Scientist: The target is a Lactiplantibacillus protein with a PTS EIIA type-2 domain, and the site spans helices, strands and loops. The binder is a nanobody, numbered sequentially like the target.

Target: MKSKIMKLVLWDSVVTTKKALFDQVATLLQENGVIESPKQAIKLWQQREKMGSTMIDQLLAAPHAQGRSIKRNTVVLVHTCKPIQQWDEHDDAQNFIFCCIQKDISKLDADTITRTLKLAISDNSQHAFQQNAKSQIIKTLDF

Starting nanobody: DVQLVESGGGLVQPGGSLRLSCAASESYVFLYDMAWYRQGPGEQRELVAVIKIVGRTKYADSVKGRFTISRDNAKNMVYLLMSNLRPEDTAVYYCNRGGRGPWGQGTQVTVSS

The predicted pose of the binder on its target:
């Protein structure tokens, strides 16, 4: 049985703020038919961020949101040219795994997203992120 | 709109073990850091264990080495395995997302000879 998760990559983004990155990723999601309203996706991410940090490793965040406005379960791998300072109160981030999750996500898709996040914090992935090794990250996370 | 239901509590002798379960009504578990809290009689609710969205764990000093938090994303479940139980572990145990409401009914653990 195969996962229906859409996987997108946004590498070497030049944005320097959380707001700009949310805007950029929401626009990419709209362009791919994942959402109709970028503002709604951004609101869901902001609401999730208020409930606790989404940092999962050094310089790595997993902003995620679930809602009925999301038309397809989607994961977006993002690298910014410069760290976005104070992604949360205490941490900068430069690598991101954005998750857009349908309200009624299947067990298979939920497990796939979780596996992607666990792989992203592995020793191999941390080494590859530190070296900005795009091809290795894409292969390891099965993008 | 997520409901969390705790179970697995009971009466156990000192030194015994119990496994608590927390069932979520949605695919909630992998979206949030999940935690177990406990509240003894006349006490404030205290944090016992945390499991981060990628599986890293943290524990209160009083339970370190005796309690293990885990989760099963396939079953949308969070667990607390309690070993070498002591009378001071007697409490109502709650699972929650980082201490934010709403709280469920909890499950009573009583450690008594």
């Amino acid at each position: 049985m195969k996962s229906k998760i859409m996987k997108l990559v946004l590498w070497d983004s030049v944005v320097t703020t959380k707001k700009a990155l949310f805007d950029q990723v929401a626009t990419l999601l709209q362009e791919n038919g994942v959402i109709e309203s970028p503002k709604q996706a951004i609101k869901l991410w902001q609401q999730r961020e208020k409930m606790g940090s989404t940092m999962i490793d050094q310089l790595l965040a997993a902003p995620h949101a679930q809602g009925r406005s999301i038309k397809r379960n989607t994961v977006v791998l993002v690298h910014t040219c410069k760290p976005i300072q104070q992604w949360d109160e205490h941490d900068d981030a430069q690598n991101f795994i954005f998750c857009c999750i349908q309200k009624d996500i299947s067990k298979l898709d939920a497990d796939t997203i979780t596996r992607t996040l666990k792989l992203a914090i592995s020793d191999n992935s941390q080494h590859a992120f530190q070296q900005n090794a795009k091809s290795q990250i894409i292969k390891t996370l099965d993008f | 709109d997520v409901q969390l239901v705790e179970s697995g509590g009971g009466l156990v002798q000192p030194g015994g073990s119990l496994r608590l379960s927390c069932a979520a009504s949605e695919s909630y578990v992998f979206l949030y850091d999940m935690a177990w809290y406990r509240q003894g009689p006349g006490e404030q609710r205290e944090l016992v264990a945390v499991i981060k969205i990628v599986g890293r764990t943290k524990y209160a000093d009083s339970v370190k080495g005796r309690f293990t938090i885990s989760r099963d994303n396939a079953k949308n479940m969070v667990y607390l395995l309690m070993s070498n139980l002591r009378p001071e572990d007697t409490a109502v145990y709650y699972c929650n997302r980082g201490g934010r409401g709403p709280w469920g009914q909890g499950t009573q653990v009583t450690v008594s000879s």

Colleague: The structures are computed, as is every verdict on whether a mutation strengthens, weakens or preserves binding; nothing is measured. Each design modifies the best so far, the incumbent.

Scientist: What does R100T, in the nanobody's CDR3, do?

Colleague: The starting nanobody has no reliable pose, so R100 has no assignable partners. Predicted binding is about the same with the small, neutral threonine. The pose stays uncertain, and the start remains the incumbent.

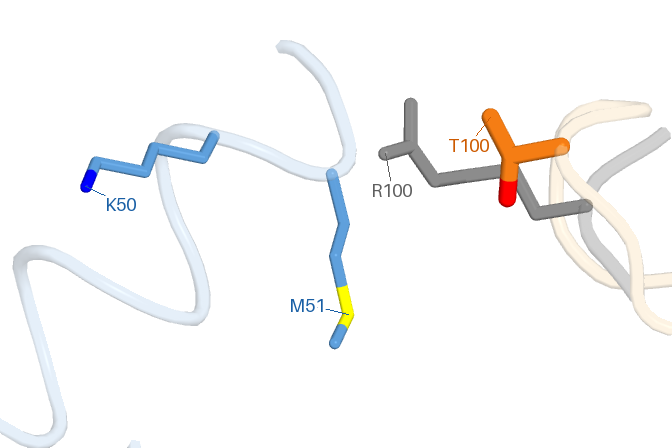
R100T with target K50 and M51, showing the old side chain in gray, the new in orange and target residues in blue. Only one of the repeated predictions is pictured each time, with dashes for its possible hydrogen bonds; the discussion ignores those that don't recur across predictions.

Scientist: And L31W with Y32H, in CDR1?

Colleague: Enlarging the leucine and shrinking the neighboring ring leaves predicted binding essentially unchanged. The nanobody still cannot be placed, and neither mutation is kept.

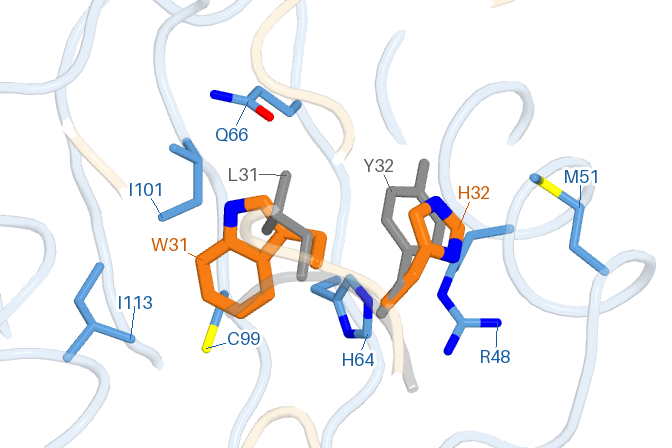
L31W and Y32H with target R48, H64, Q66 and I101.

Scientist: What about L31E with I53T, in CDR2?

Colleague: Predicted binding is weaker, so both are dropped. Making two hydrophobic side chains polar may cost packing, but there are no trustworthy contacts to check.

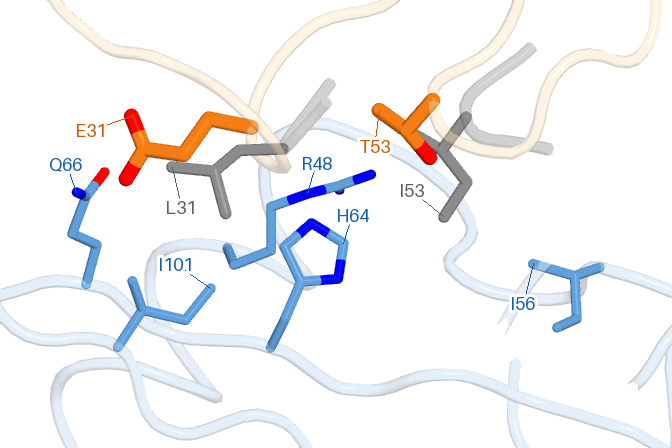
L31E and I53T with target R48, I56, H64 and I101.

Scientist: Suppose L31P accompanies Y32H.

Colleague: That design is set aside with weaker predicted binding. Since Y32H is tolerated beside tryptophan, proline is the likelier cause, perhaps because it constrains the loop.

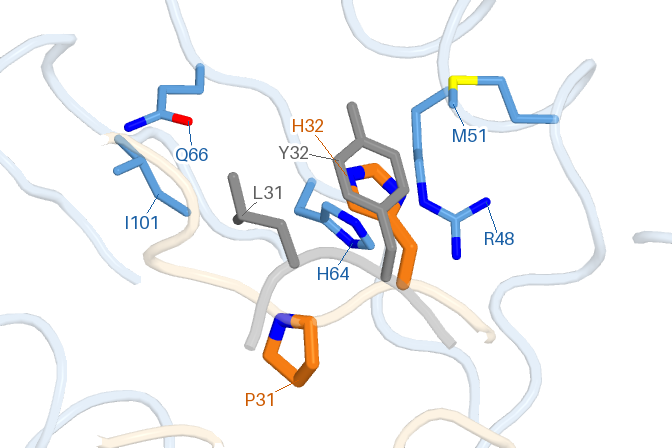
L31P and Y32H with target R48, H64, Q66 and I101.

Scientist: How does I53Y fare alone?

Colleague: The aromatic ring makes little difference to predicted binding, and the pose is unresolved. Isoleucine stays.

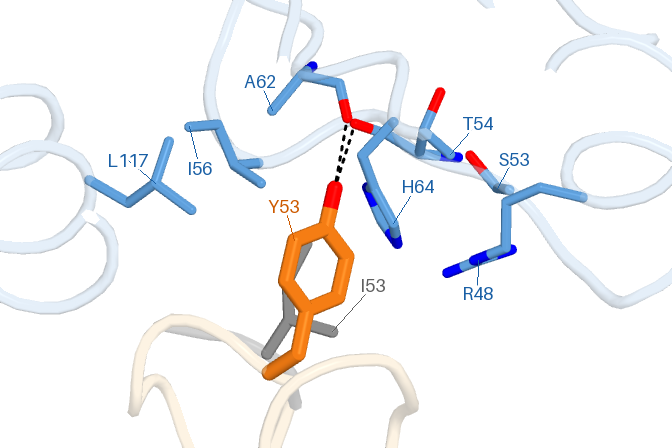
I53Y with target R48, I56, H64 and L117.

Scientist: And F30Y with L31T, in CDR1?

Colleague: The prediction is weaker binding, and neither is retained. Each adds a hydroxyl that could be costly to bury, though without a dependable pose that is a guess.

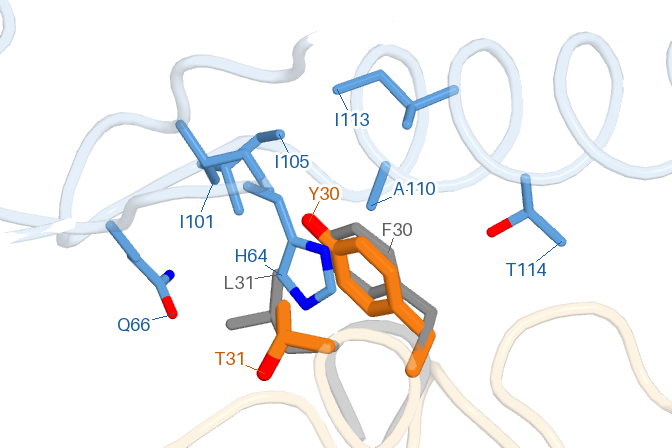
F30Y and L31T with target H64, I101, A110 and I113.

Scientist: What happens with F30I plus V54I, in CDR2?

Colleague: Predicted binding holds about level. Both positions remain hydrophobic, no clear pose emerges, and the incumbent stands.

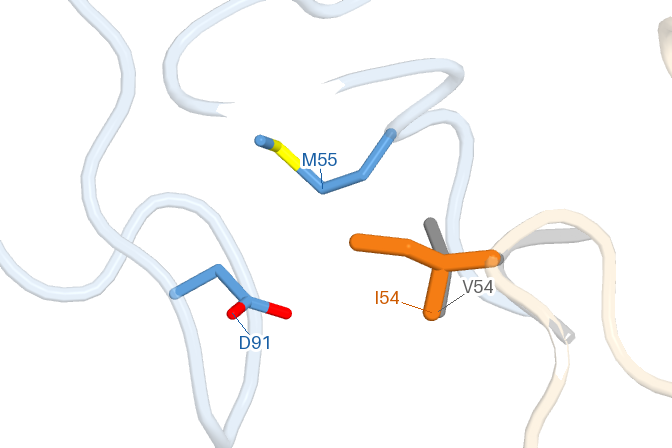
V54I with target M55 and D91, the old binder overlaid on the new pose.

Scientist: How about E26Y and L31Q, in CDR1?

Colleague: They roughly tie the incumbent in predicted binding and are not adopted. A polar residue at 31 therefore does not always bring a loss.

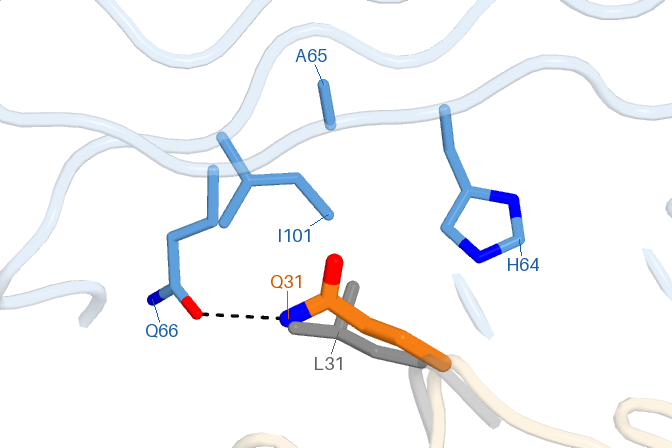
L31Q with target H64, A65, Q66 and I101.

Scientist: What of Y28N, in CDR1, with I53V?

Colleague: Shrinking both side chains leaves predicted binding much as it is. Placement remains doubtful, and the start is still the incumbent.

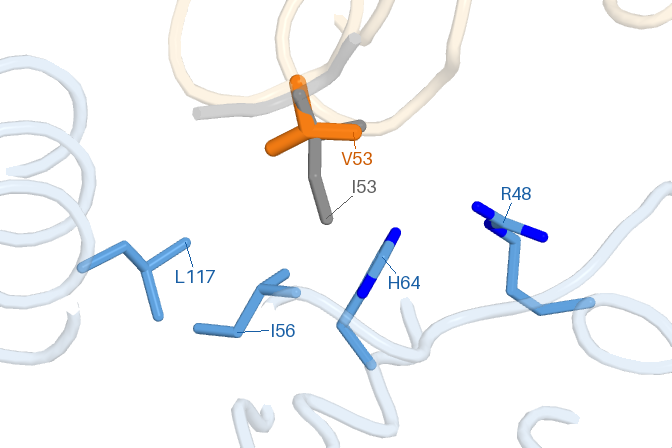
I53V with target R48, I56, H64 and L117.

Scientist: And Y32N with V54I?

Colleague: No real change in predicted binding follows, and there are no firm contacts to interpret. Neither goes forward.

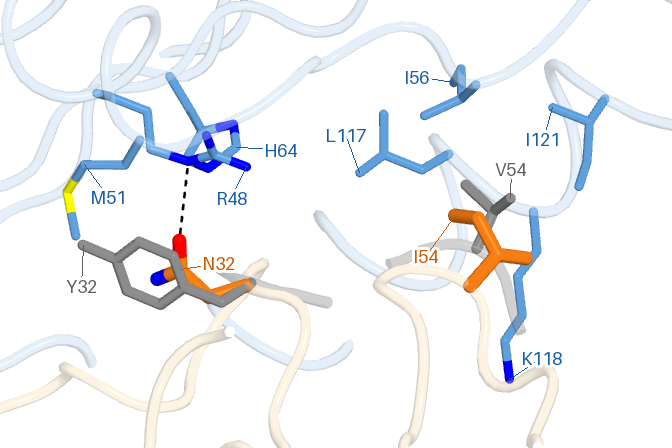
Y32N and V54I with target R48, I56, L117 and I121.

Scientist: Suppose Y28N is paired with G55D, in CDR2.

Colleague: Neither old residue has assignable contacts. Predicted binding is stronger, making this the incumbent, and a credible pose appears. Binder N28 hydrogen-bonds to target Q66, while binder D55 lies against target K118 and forms a salt bridge with it. Pairing opposite charges plausibly anchors CDR2. The earlier neutral design containing Y28N points toward D55, but it also carries I53V, so the credit is unsettled.

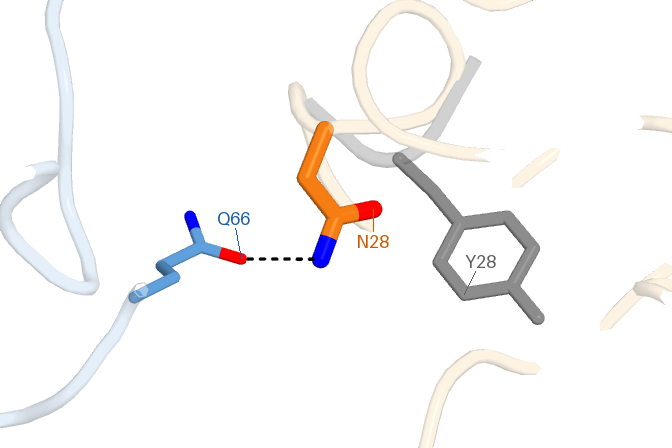
Y28N with target Q66.

Scientist: From there, what do F30L and R56V do?

Colleague: Binder F30 rests against target A110. Binder R56, in CDR2, hydrogen-bonds to the backbone of target I56, forms a salt bridge with target D57 and packs against target I121. With both replaced, predicted binding is weaker and the pose becomes unreliable, so the incumbent stays. Valine cannot make arginine's polar contacts, a likely cost, although F30L may contribute.

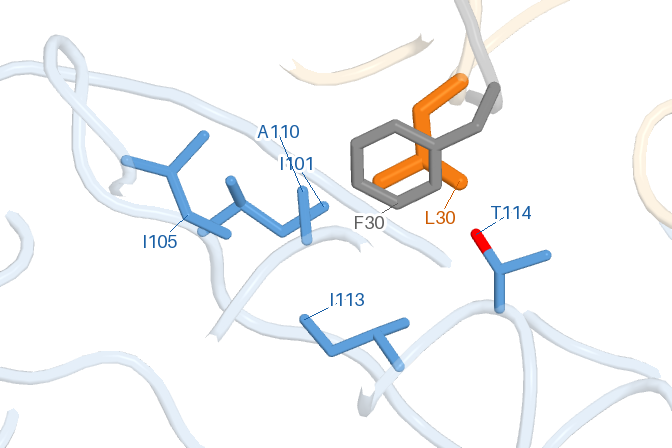
F30L with target I101, I105, A110 and I113.

Scientist: What about reverting with N28Y, alongside R56K?

Colleague: Binder N28 bonds to target Q66, and R56 engages target I56, D57 and I121. Predicted binding comes out about the same, and the pair is not kept. Y28 finds no stable partner and K56 only grazes arginine's partners, while binder R97 gains packing against target M51. That gain and the retained positive charge may offset the losses.

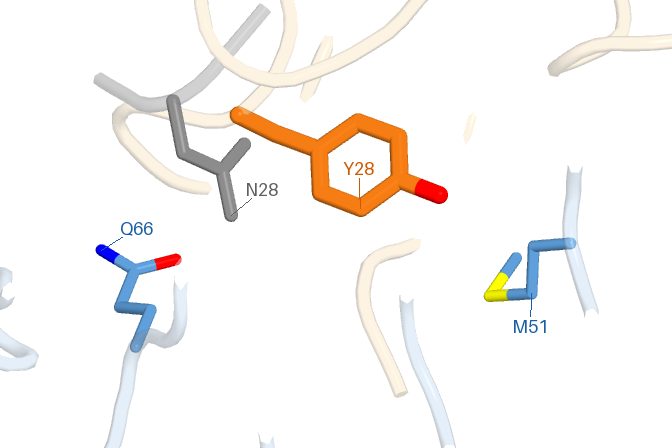
N28Y with target M51 and Q66.

Scientist: And F30Q with G98L, in CDR3?

Colleague: Binder F30 sits against target A110, and G98 has no consistent contact. Stronger predicted binding makes this the new incumbent. Q30 keeps the A110 packing and hydrogen-bonds to that residue's backbone and to target K107, D111 and T114. L98 just brushes target M51.

The pose also shifts. Binder L31 gives up backbone hydrogen bonds to target R48 and H64, and its packing against H64, to settle against target I105, A110 and I113. Glutamine both donates and accepts hydrogen bonds, which probably suits this polar stretch of helix, but neither mutation is tested alone.

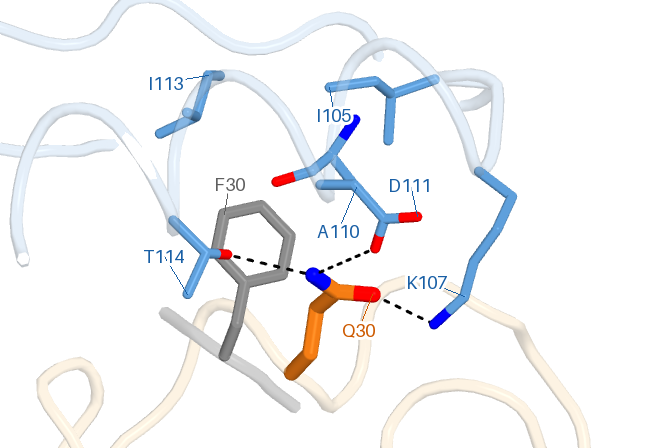
F30Q with target K107, A110, D111 and T114.

Scientist: What follows from N28Y with R56I?

Colleague: Binder N28 still bonds to target Q66, and R56 to target D57 and the backbone of target I56. Binding is predicted to be weaker, so both mutations are discarded. Y28 now leans on target I105, and the new isoleucine on target I56. Packing apparently fails to repay the lost polar bonds, and unlike lysine, isoleucine offers D57 no opposite charge.

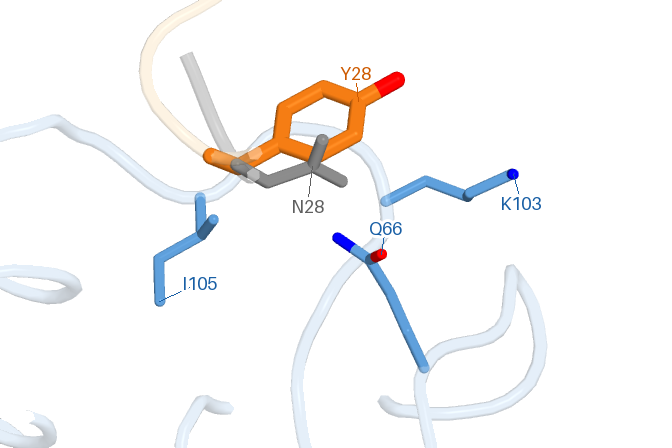
N28Y with target Q66, K103 and I105.

Scientist: How about K52N alone, in CDR2?

Colleague: Binder K52 only skims target S53 and M55. Predicted binding is far stronger, and this becomes the incumbent. N52 makes only glancing contact with target M55 and I56, while binder R56 regains its packing against target I121. Removing a long, charged side chain may let the loop settle, but the contacts do not explain so large a gain.

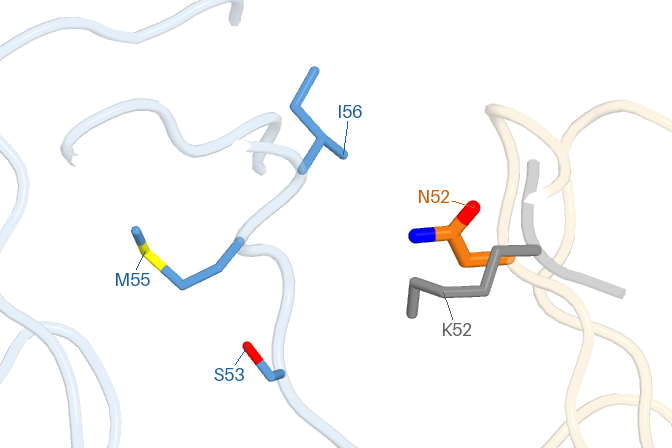
K52N with target S53, M55 and I56.

Scientist: And L98F with G99L, in CDR3?

Colleague: In the incumbent, L98 packs against target M51, which G99 scarcely reaches. The pair gives weaker predicted binding and is dropped. L99 takes up the packing against M51, F98 hardly meets it, and binder S27 gains contact with target K107, but R56 loses target I121. The added bulk may nudge the nanobody out of its fit.

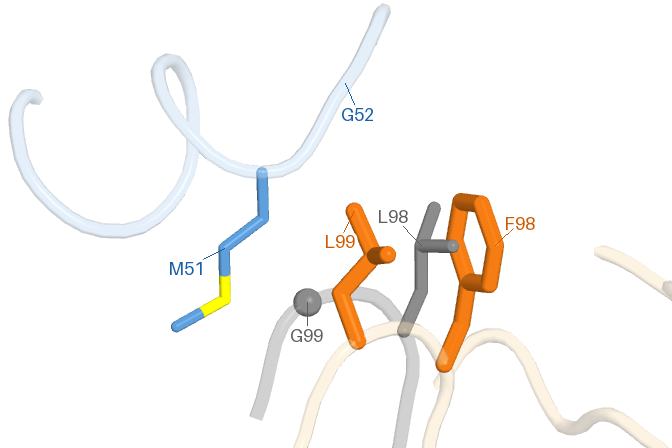
L98F and G99L with target M51 and G52.

Scientist: Which design is best overall?

Colleague: The one carrying Y28N, F30Q, K52N, G55D and G98L. Its interface is confidently modelled, and its predicted binding is far stronger than the start's.

Final nanobody: DVQLVESGGGLVQPGGSLRLSCAASESNVQLYDMAWYRQGPGEQRELVAVINIVDRTKYADSVKGRFTISRDNAKNMVYLLMSNLRPEDTAVYYCNRLGRGPWGQGTQVTVSS

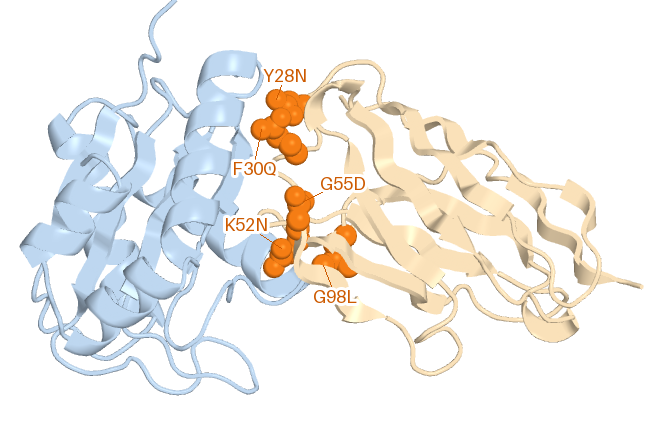
The final complex, with the target pale blue, the binder pale orange and side chains that differ from the start as orange spheres.

Scientist: So what does this target want from a binder?

Colleague: The predictions favor hydrophobic packing combined with matched polar contacts. Binder L31 meets target I101, I105, A110 and I113. Binder I53 and V54 together cover target I56, H64, L117 and I121, while binder L98 and R100 lie against target M51.

For the charges, they favor acidic side chains at binder 33 and 55, facing target R48 and K118, and arginine at 56, facing target D57. Hydrogen bonds run from binder Q30 to the target helix around D111, from binder Y32 to target Q66, and from the backbone of framework N73 to target K107. Asparagine in place of lysine at binder 52 is the clearest single gain.

The predictions disfavor aliphatic replacements for binder R56, extra bulk at 98 and 99, and proline, glutamate or threonine at 31, though each of those warnings comes from paired mutations.